# Editing an antibody Fv against a Paenibacillus acyl carrier protein

The target is an acyl carrier protein from Paenibacillus: MDNELKQKVIEIVMTVTKLEKTPAEQEILPIDSFASVAIIVKLEDDFSIMFDDKDLVLDNFLSIGSIVNMVTEKKSLVS

The starting binder is an antibody Fv, with heavy-chain and light-chain variable domains: VH: QVQLQQSGPRLVRPSQTLSLTCAISGDSITSAGIFWNWIRQSPSRGLEWLGYTFYFGSWYNDYAVSVKSRITVNPDTSRNQFTLQLNSVTPEDTALYYCARTLPLTDKVYWGQGTLVTVSS VL: QSALTQPASVSGSPGQSITISCTGTSSDIGNYPYVSWYQQHPDKAPKVLLYYVSNRASGVSSRFSGSKSGNTASLTISGLQAEDQADYHCSSINDKGHAVFGGGTKLTVL

Co-folded model of the target and the binder:
Amino acid sequence: MDNELKQKVIEIVMTVTKLEKTPAEQEILPIDSFASVAIIVKLEDDFSIMFDDKDLVLDNFLSIGSIVNMVTEKKSLVS
Amino acid sequence: QVQLQQSGPRLVRPSQTLSLTCAISGDSITSAGIFWNWIRQSPSRGLEWLGYTFYFGSWYNDYAVSVKSRITVNPDTSRNQFTLQLNSVTPEDTALYYCARTLPLTDKVYWGQGTLVTVSS
Amino acid sequence: QSALTQPASVSGSPGQSITISCTGTSSDIGNYPYVSWYQQHPDKAPKVLLYYVSNRASGVSSRFSGSKSGNTASLTISGLQAEDQADYHCSSINDKGHAVFGGGTKLTVL
Repeated sequence: MDNELKQKVIEIVMTVTKLEKTPAEQEILPIDSFASVAIIVKLEDDFSIMFDDKDLVLDNFLSIGSIVNMVTEKKSLVS
Repeated sequence: QVQLQQSGPRLVRPSQTLSLTCAISGDSITSAGIFWNWIRQSPSRGLEWLGYTFYFGSWYNDYAVSVKSRITVNPDTSRNQFTLQLNSVTPEDTALYYCARTLPLTDKVYWGQGTLVTVSS
Repeated sequence: QSALTQPASVSGSPGQSITISCTGTSSDIGNYPYVSWYQQHPDKAPKVLLYYVSNRASGVSSRFSGSKSGNTASLTISGLQAEDQADYHCSSINDKGHAVFGGGTKLTVL
């Protein structure tokens, strides 16, 4: 796993959600559906990726770990 | 080009249900992560967000606390439109009603033409 | 009562700069980067000017700028022009994921 990628994901999540403490990698993020969509928009922008319709279900973005996996998979396909 | 076309009655009697429709062209109501909103404007309260529906693998809804007990926003995928139902209206619900398409953290914001709804006997 | 507080009116002369404030709570505005500003001319729907606090929408003049400090967001319009006479609305997304608006500010260009 790329630690730089993970740290960038953490920065996006913490910026959008303003959580007091960085969540554990597998911890389900305590966020609403609006915040989840906002995170995804920021991920696409910051990583220069576009998720496909099949990827765009909120269950794929529930934790730092899930988000890192989604971004990693998508970057390997497009870059 | 995305366009939102509103329709519905302009006069509603107190205690009735206000129903408005927003027809979408140039986009699909099932576009992932696109929020389909109702917003109203009155001289006394300014702009007031009422609620949204959006599709993201499933349908999601949320509503403003002030109207949550009386409001429903429903998508209609077959007609590519969404509706507002506001139950038990009073004269305080008199406002200019807009539908709006939004995507968080972007400038992709589109408004309908507005529908002035008067609630009066 | 609006969730965000804006001045009811501001005025300026052509060529001047003005600033419109938008203040809320930490849960409505201070904690989040979701501030947007809308311009609304008479009988028109609002048009987005700024989003994400300071990003200008496509086609919006660089005379419009935005910032946020603590619980207060600001819209600054430099080099005022007659066409800037309009209503200006701030908005944010709160800790419930709900959009909230200011009461609006009428800008008069003298």

The site is largely helical. Target Phe34, Val37, Ala38, Ile40 and Val41 form a nonpolar surface, flanked by the stretches from Thr15 to Lys18 and from Leu56 to Leu58. Residues are numbered sequentially along each chain, without an antibody numbering scheme. All structures and outcomes here are computational estimates, not measurements.

## 1. Heavy-chain F35Y

Heavy-chain Phe35, in CDR-H1, rests against target Phe34 and Val37, and F35Y adds a hydroxyl to its ring. The predicted outcome is a large decline in binding from the starting design.

The modelled complex is too uncertain to show new contacts. One plausible reading is that this spot closely fits a plain phenyl ring, leaving no room or partner for a hydroxyl.

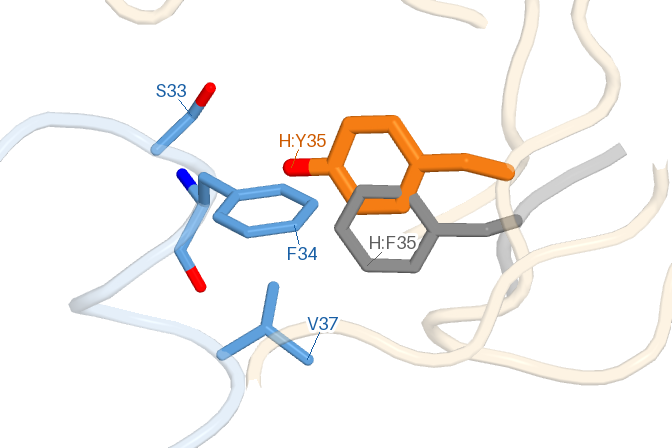
Heavy-chain F35Y, with the old side chain gray, the new one orange, and target Ser33, Phe34 and Val37 blue. These views use one predicted model apiece and draw its polar contacts as dashes; the description keeps to bonds found in a majority of the models.

## 2. Light-chain P33S

Light-chain Pro33, in CDR-L1, only grazes target Thr15. Given P33S, the design is expected to fall short of the best design so far in binding.

The serine makes no consistent contact with the target. So little contact is lost that it hardly explains the result, but proline restricts the backbone and may help hold this loop in shape.

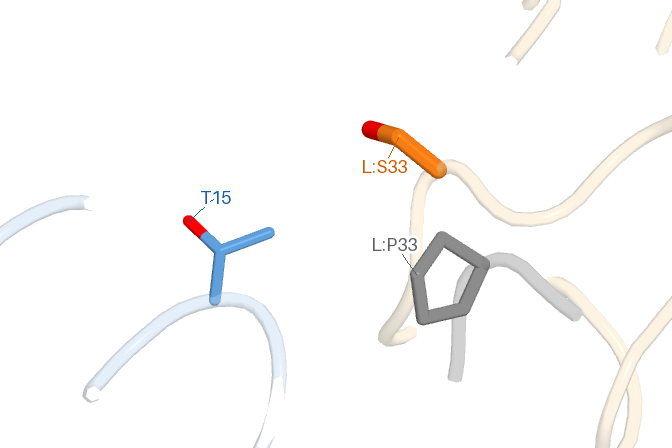
Light-chain P33S beside target Thr15.

## 3. Light-chain G97I

Light-chain Gly97, in CDR-L3, hydrogen-bonds through its backbone to target Asp32. The binder bearing G97I is predicted to stick far less well than the best design so far.

No reliable binding arrangement emerges. Glycine takes little space and allows unusual backbone angles, so a branched isoleucine may crowd or distort the loop.

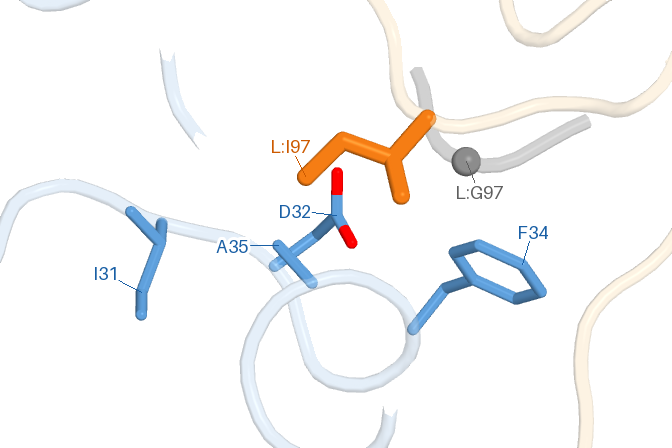
Light-chain G97I laid onto the earlier design's pose, with target Ile31, Asp32, Phe34 and Ala35.

## 4. Heavy-chain P104W

Heavy-chain Pro104, in CDR-H3, sits against target Phe34, Val37 and Ala38. The expectation is that P104W greatly weakens binding relative to the best design so far.

Where the tryptophan would settle is unclear. A compact proline can lie close to a helix, whereas a bulky indole probably cannot fit the same space.

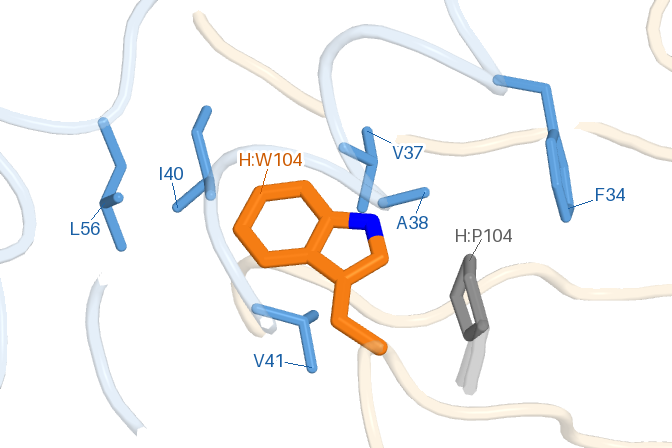
Heavy-chain P104W overlaid on the earlier design's pose, near target residues including Phe34, Val37 and Ala38.

## 5. Heavy-chain L103P

Heavy-chain Leu103, also in CDR-H3, touches target Val41. When L103P is introduced, the modelled complex is weaker than that of the best design so far.

The new contacts cannot be assigned with confidence. Proline is still nonpolar, but it likely lacks leucine's reach toward the target valine.

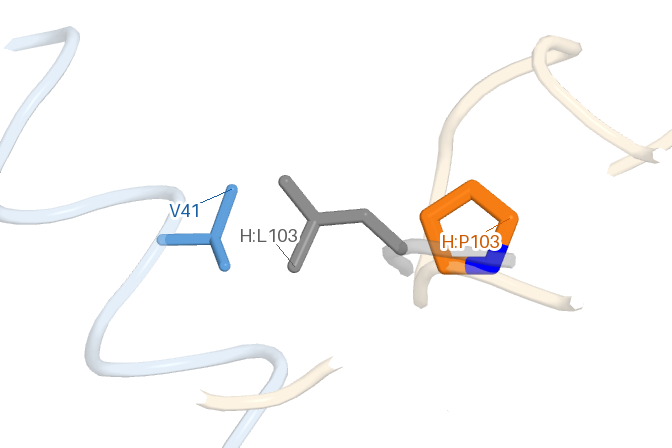
Heavy-chain L103P beside target Val41.

## 6. Light-chain I93L

Light-chain Ile93, in CDR-L3, leans on target Phe34, and I93L moves its side-chain branch one carbon outward. The predicted outcome is a large loss of affinity against the best design so far.

The design has no dependable placement on the target. Because these residues are isomers, shape is the likely cause: branching next to the backbone may suit the space beside the target's ring.

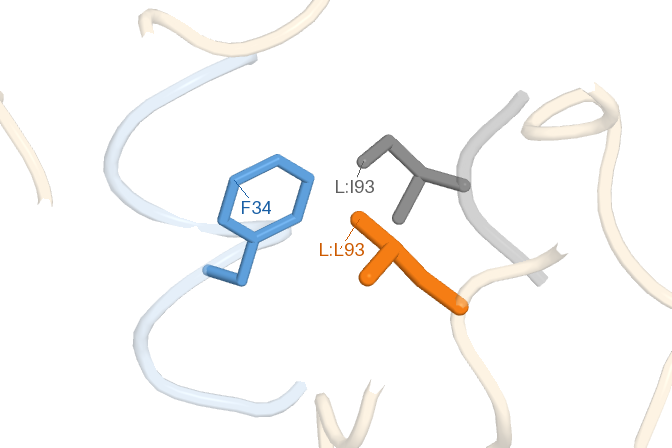
Light-chain I93L beside target Phe34.

## 7. Light-chain Y34W

Light-chain Tyr34, in CDR-L1, hydrogen-bonds to the backbone of target Val16 and nestles against target Val16, Phe34 and Ala38. The edit Y34W enlarges its ring system. The computed outcome is a steep decline in binding from the best design so far.

The resulting geometry is uncertain. Tryptophan lacks the hydroxyl and needs more room, so it may spoil both the hydrogen bond and the packing.

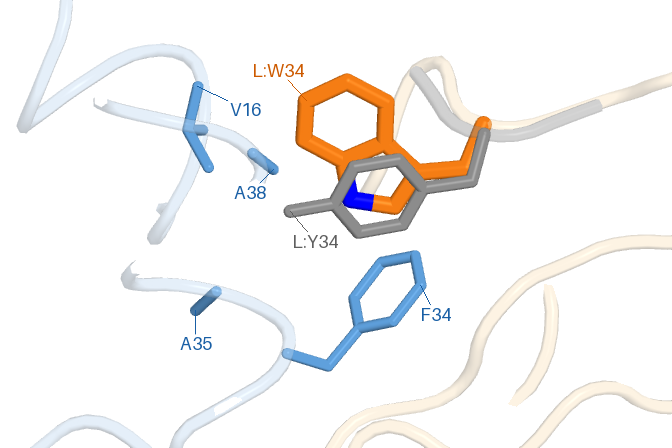
Light-chain Y34W laid onto the earlier design's pose, with target Val16, Phe34, Ala35 and Ala38.

## 8. Heavy-chain F35T

F35T replaces heavy-chain Phe35, the ring against target Phe34 and Val37, with a small polar residue. Given this edit, the design is expected to bind far more weakly than the best design so far.

The prediction settles on no trustworthy complex. Threonine presumably leaves empty much of the nonpolar space that the phenyl ring fills.

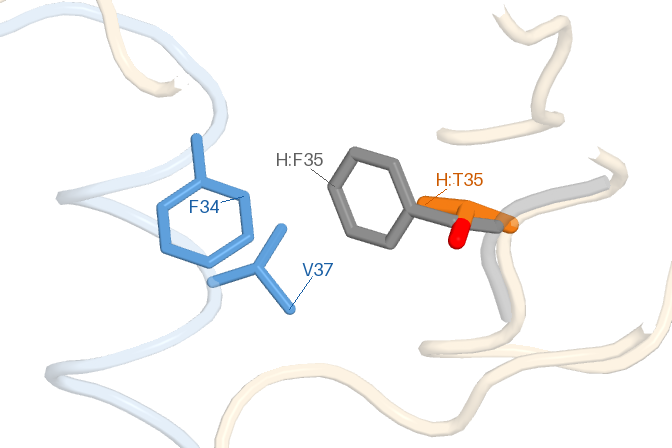
Heavy-chain F35T overlaid on the earlier design's pose, with target Phe34 and Val37.

## 9. Heavy-chain F35W

F35W puts a larger aromatic where heavy-chain Phe35 meets target Phe34 and Val37. The binder bearing it is predicted to hold the target much less well than the best design so far.

Its contacts remain unresolved. Taken with tyrosine and threonine, this suggests that exact fit matters and that aromatic character alone is insufficient.

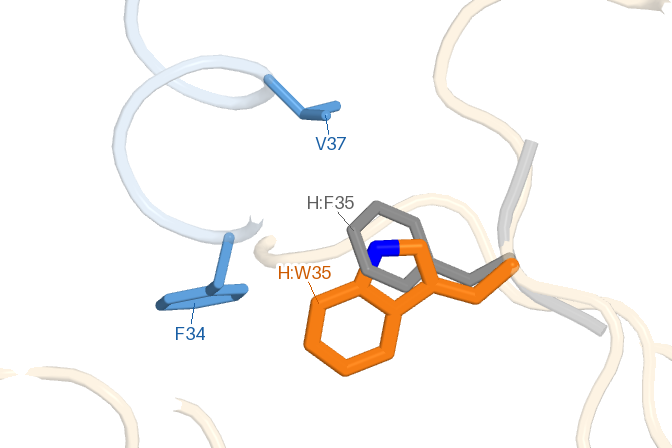
Heavy-chain F35W beside target Phe34 and Val37.

## 10. Heavy-chain L103G

L103G removes the side chain with which heavy-chain Leu103 reaches target Val41. The prediction is that this sharply weakens binding compared with the best design so far.

The bound arrangement is in doubt. Glycine offers less nonpolar surface than proline and loosens the backbone, which may explain its larger penalty.

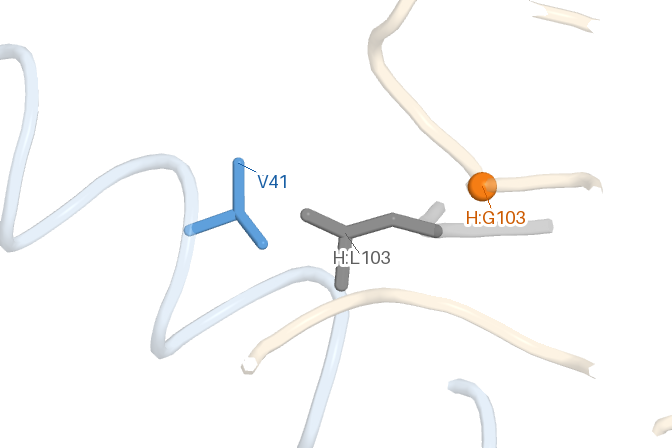
Heavy-chain L103G beside target Val41.

## 11. Light-chain Y34I

Light-chain Tyr34 supplies the hydrogen bond to target Val16 and also touches target Phe34 and Ala38. When Y34I is introduced, the complex is predicted to be weaker than that of the best design so far, which is still the starting design.

The isoleucine cannot be placed reliably. Its side chain cannot make the hydrogen bond, but it may cost less than tryptophan because it avoids crowding.

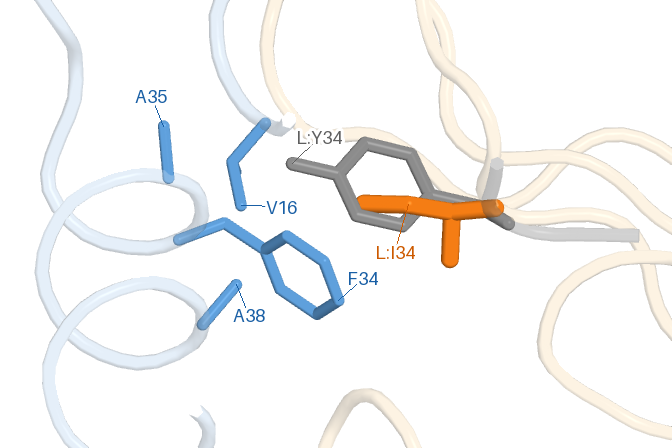
Light-chain Y34I with target Val16, Phe34, Ala35 and Ala38.

## 12. Heavy-chain F56L

Heavy-chain Phe56, in CDR-H2, lies against target Ile40, Leu56, Val57 and Leu58. For F56L, the predicted outcome is a gain of affinity. This becomes the best design so far, and the edit is carried forward.

Leucine touches the same target residues, so the contacts alone do not explain the gain. An aliphatic side chain may conform to this aliphatic patch more easily than a flat, rigid ring.

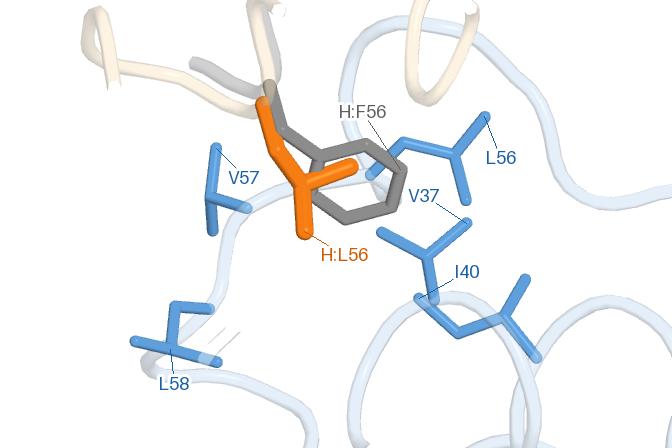
Heavy-chain F56L with target Val37, Ile40, Leu56, Val57 and Leu58.

## 13. Light-chain I93V

Light-chain Ile93 contacts target Phe34, and I93V shortens it by one carbon. The computed outcome is an improvement in binding over the best design so far, so the edit is kept alongside heavy-chain F56L.

Valine still meets target Phe34. Elsewhere, light-chain Tyr32 gains contact with target Thr17, and light-chain Pro33 with target Val16. Unlike leucine, valine keeps the branch next to the backbone, and its smaller size may let CDR-L1 settle closer.

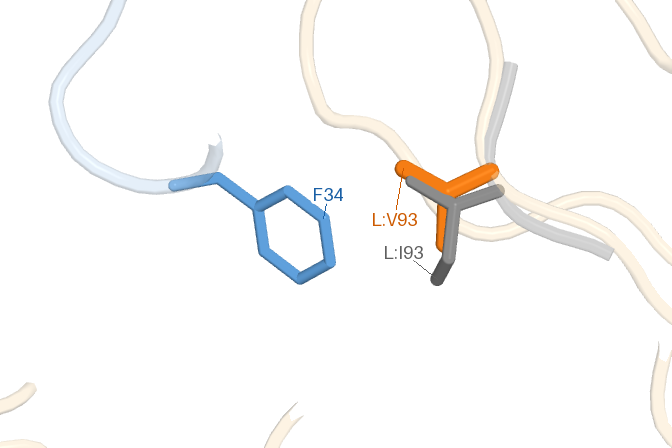
Light-chain I93V beside target Phe34.

## 14. Heavy-chain F35L

F35L exchanges the ring of heavy-chain Phe35, against target Phe34 and Val37, for a branched aliphatic group. Given this edit, the design is expected to fall far short of the best design so far in binding, and phenylalanine stays.

No convincing bound structure results. Leucine is nonpolar but smaller and not flat, which again points to a need for phenylalanine's particular shape.

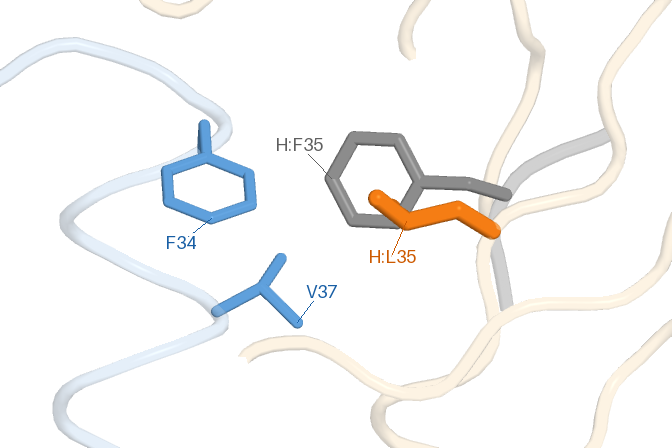
Heavy-chain F35L beside target Phe34 and Val37.

## 15. Heavy-chain L56M

In the best design so far, which now includes light-chain I93V, heavy-chain Leu56 touches target Leu56 and Leu58. The binder bearing L56M is predicted to stick better than that design, and the edit is kept.

Methionine retains those contacts and also reaches target Val37, Ile40 and Val57. Its flexible, unbranched chain probably follows the surface between helix and loop better than leucine or phenylalanine can.

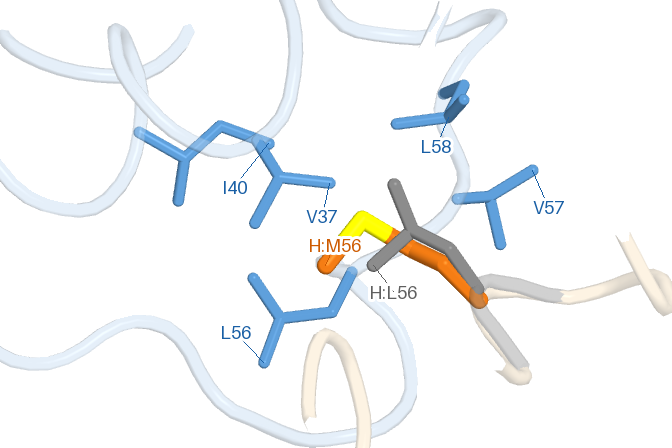
Heavy-chain L56M with target Val37, Ile40, Leu56, Val57 and Leu58.

## The resulting design

The best design overall differs from the start by heavy-chain F56M and light-chain I93V. It is predicted to bind far better than the start, with a confidently modelled interface.

Its sequence is: VH: QVQLQQSGPRLVRPSQTLSLTCAISGDSITSAGIFWNWIRQSPSRGLEWLGYTFYMGSWYNDYAVSVKSRITVNPDTSRNQFTLQLNSVTPEDTALYYCARTLPLTDKVYWGQGTLVTVSS VL: QSALTQPASVSGSPGQSITISCTGTSSDIGNYPYVSWYQQHPDKAPKVLLYYVSNRASGVSSRFSGSKSGNTASLTISGLQAEDQADYHCSSVNDKGHAVFGGGTKLTVL

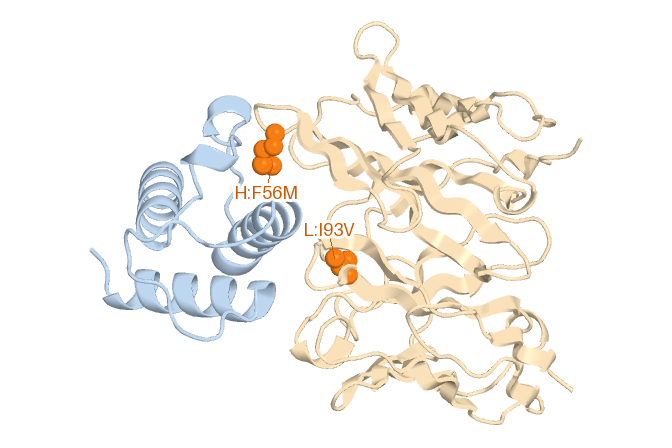
The whole final complex, with the target pale blue, the binder pale orange and the side chains that differ from the start as orange spheres.

## What this target wants from a binder

The predictions favor closely fitted nonpolar side chains over target Phe34, Val37, Ala38 and Val41. These are a plain phenyl ring at heavy-chain position 35, leucine's reach at heavy-chain 103, a compact proline at heavy-chain 104, and a small residue branched next to the backbone at light-chain 93. Against target Ile40 and Leu56 to Leu58, they favor a flexible side chain at heavy-chain 56, with methionine the best of those tried.

They also favor keeping light-chain Tyr34, with its hydrogen bond to target Val16. Light-chain Pro33 and Gly97 may matter mainly for loop shape, since neither is among the final contacts. Heavy-chain Ala32, Phe54, Tyr60 and Leu105 and light-chain Asn31, Tyr32 and Tyr52 complete the interface, but their preferences are untested.

The predictions argue against adding bulk over the central helix, stripping away the side chains that cover it, and treating hydrophobic residues as interchangeable. The same swap of phenylalanine for leucine improves predicted binding at heavy-chain 56 and greatly weakens it at heavy-chain 35.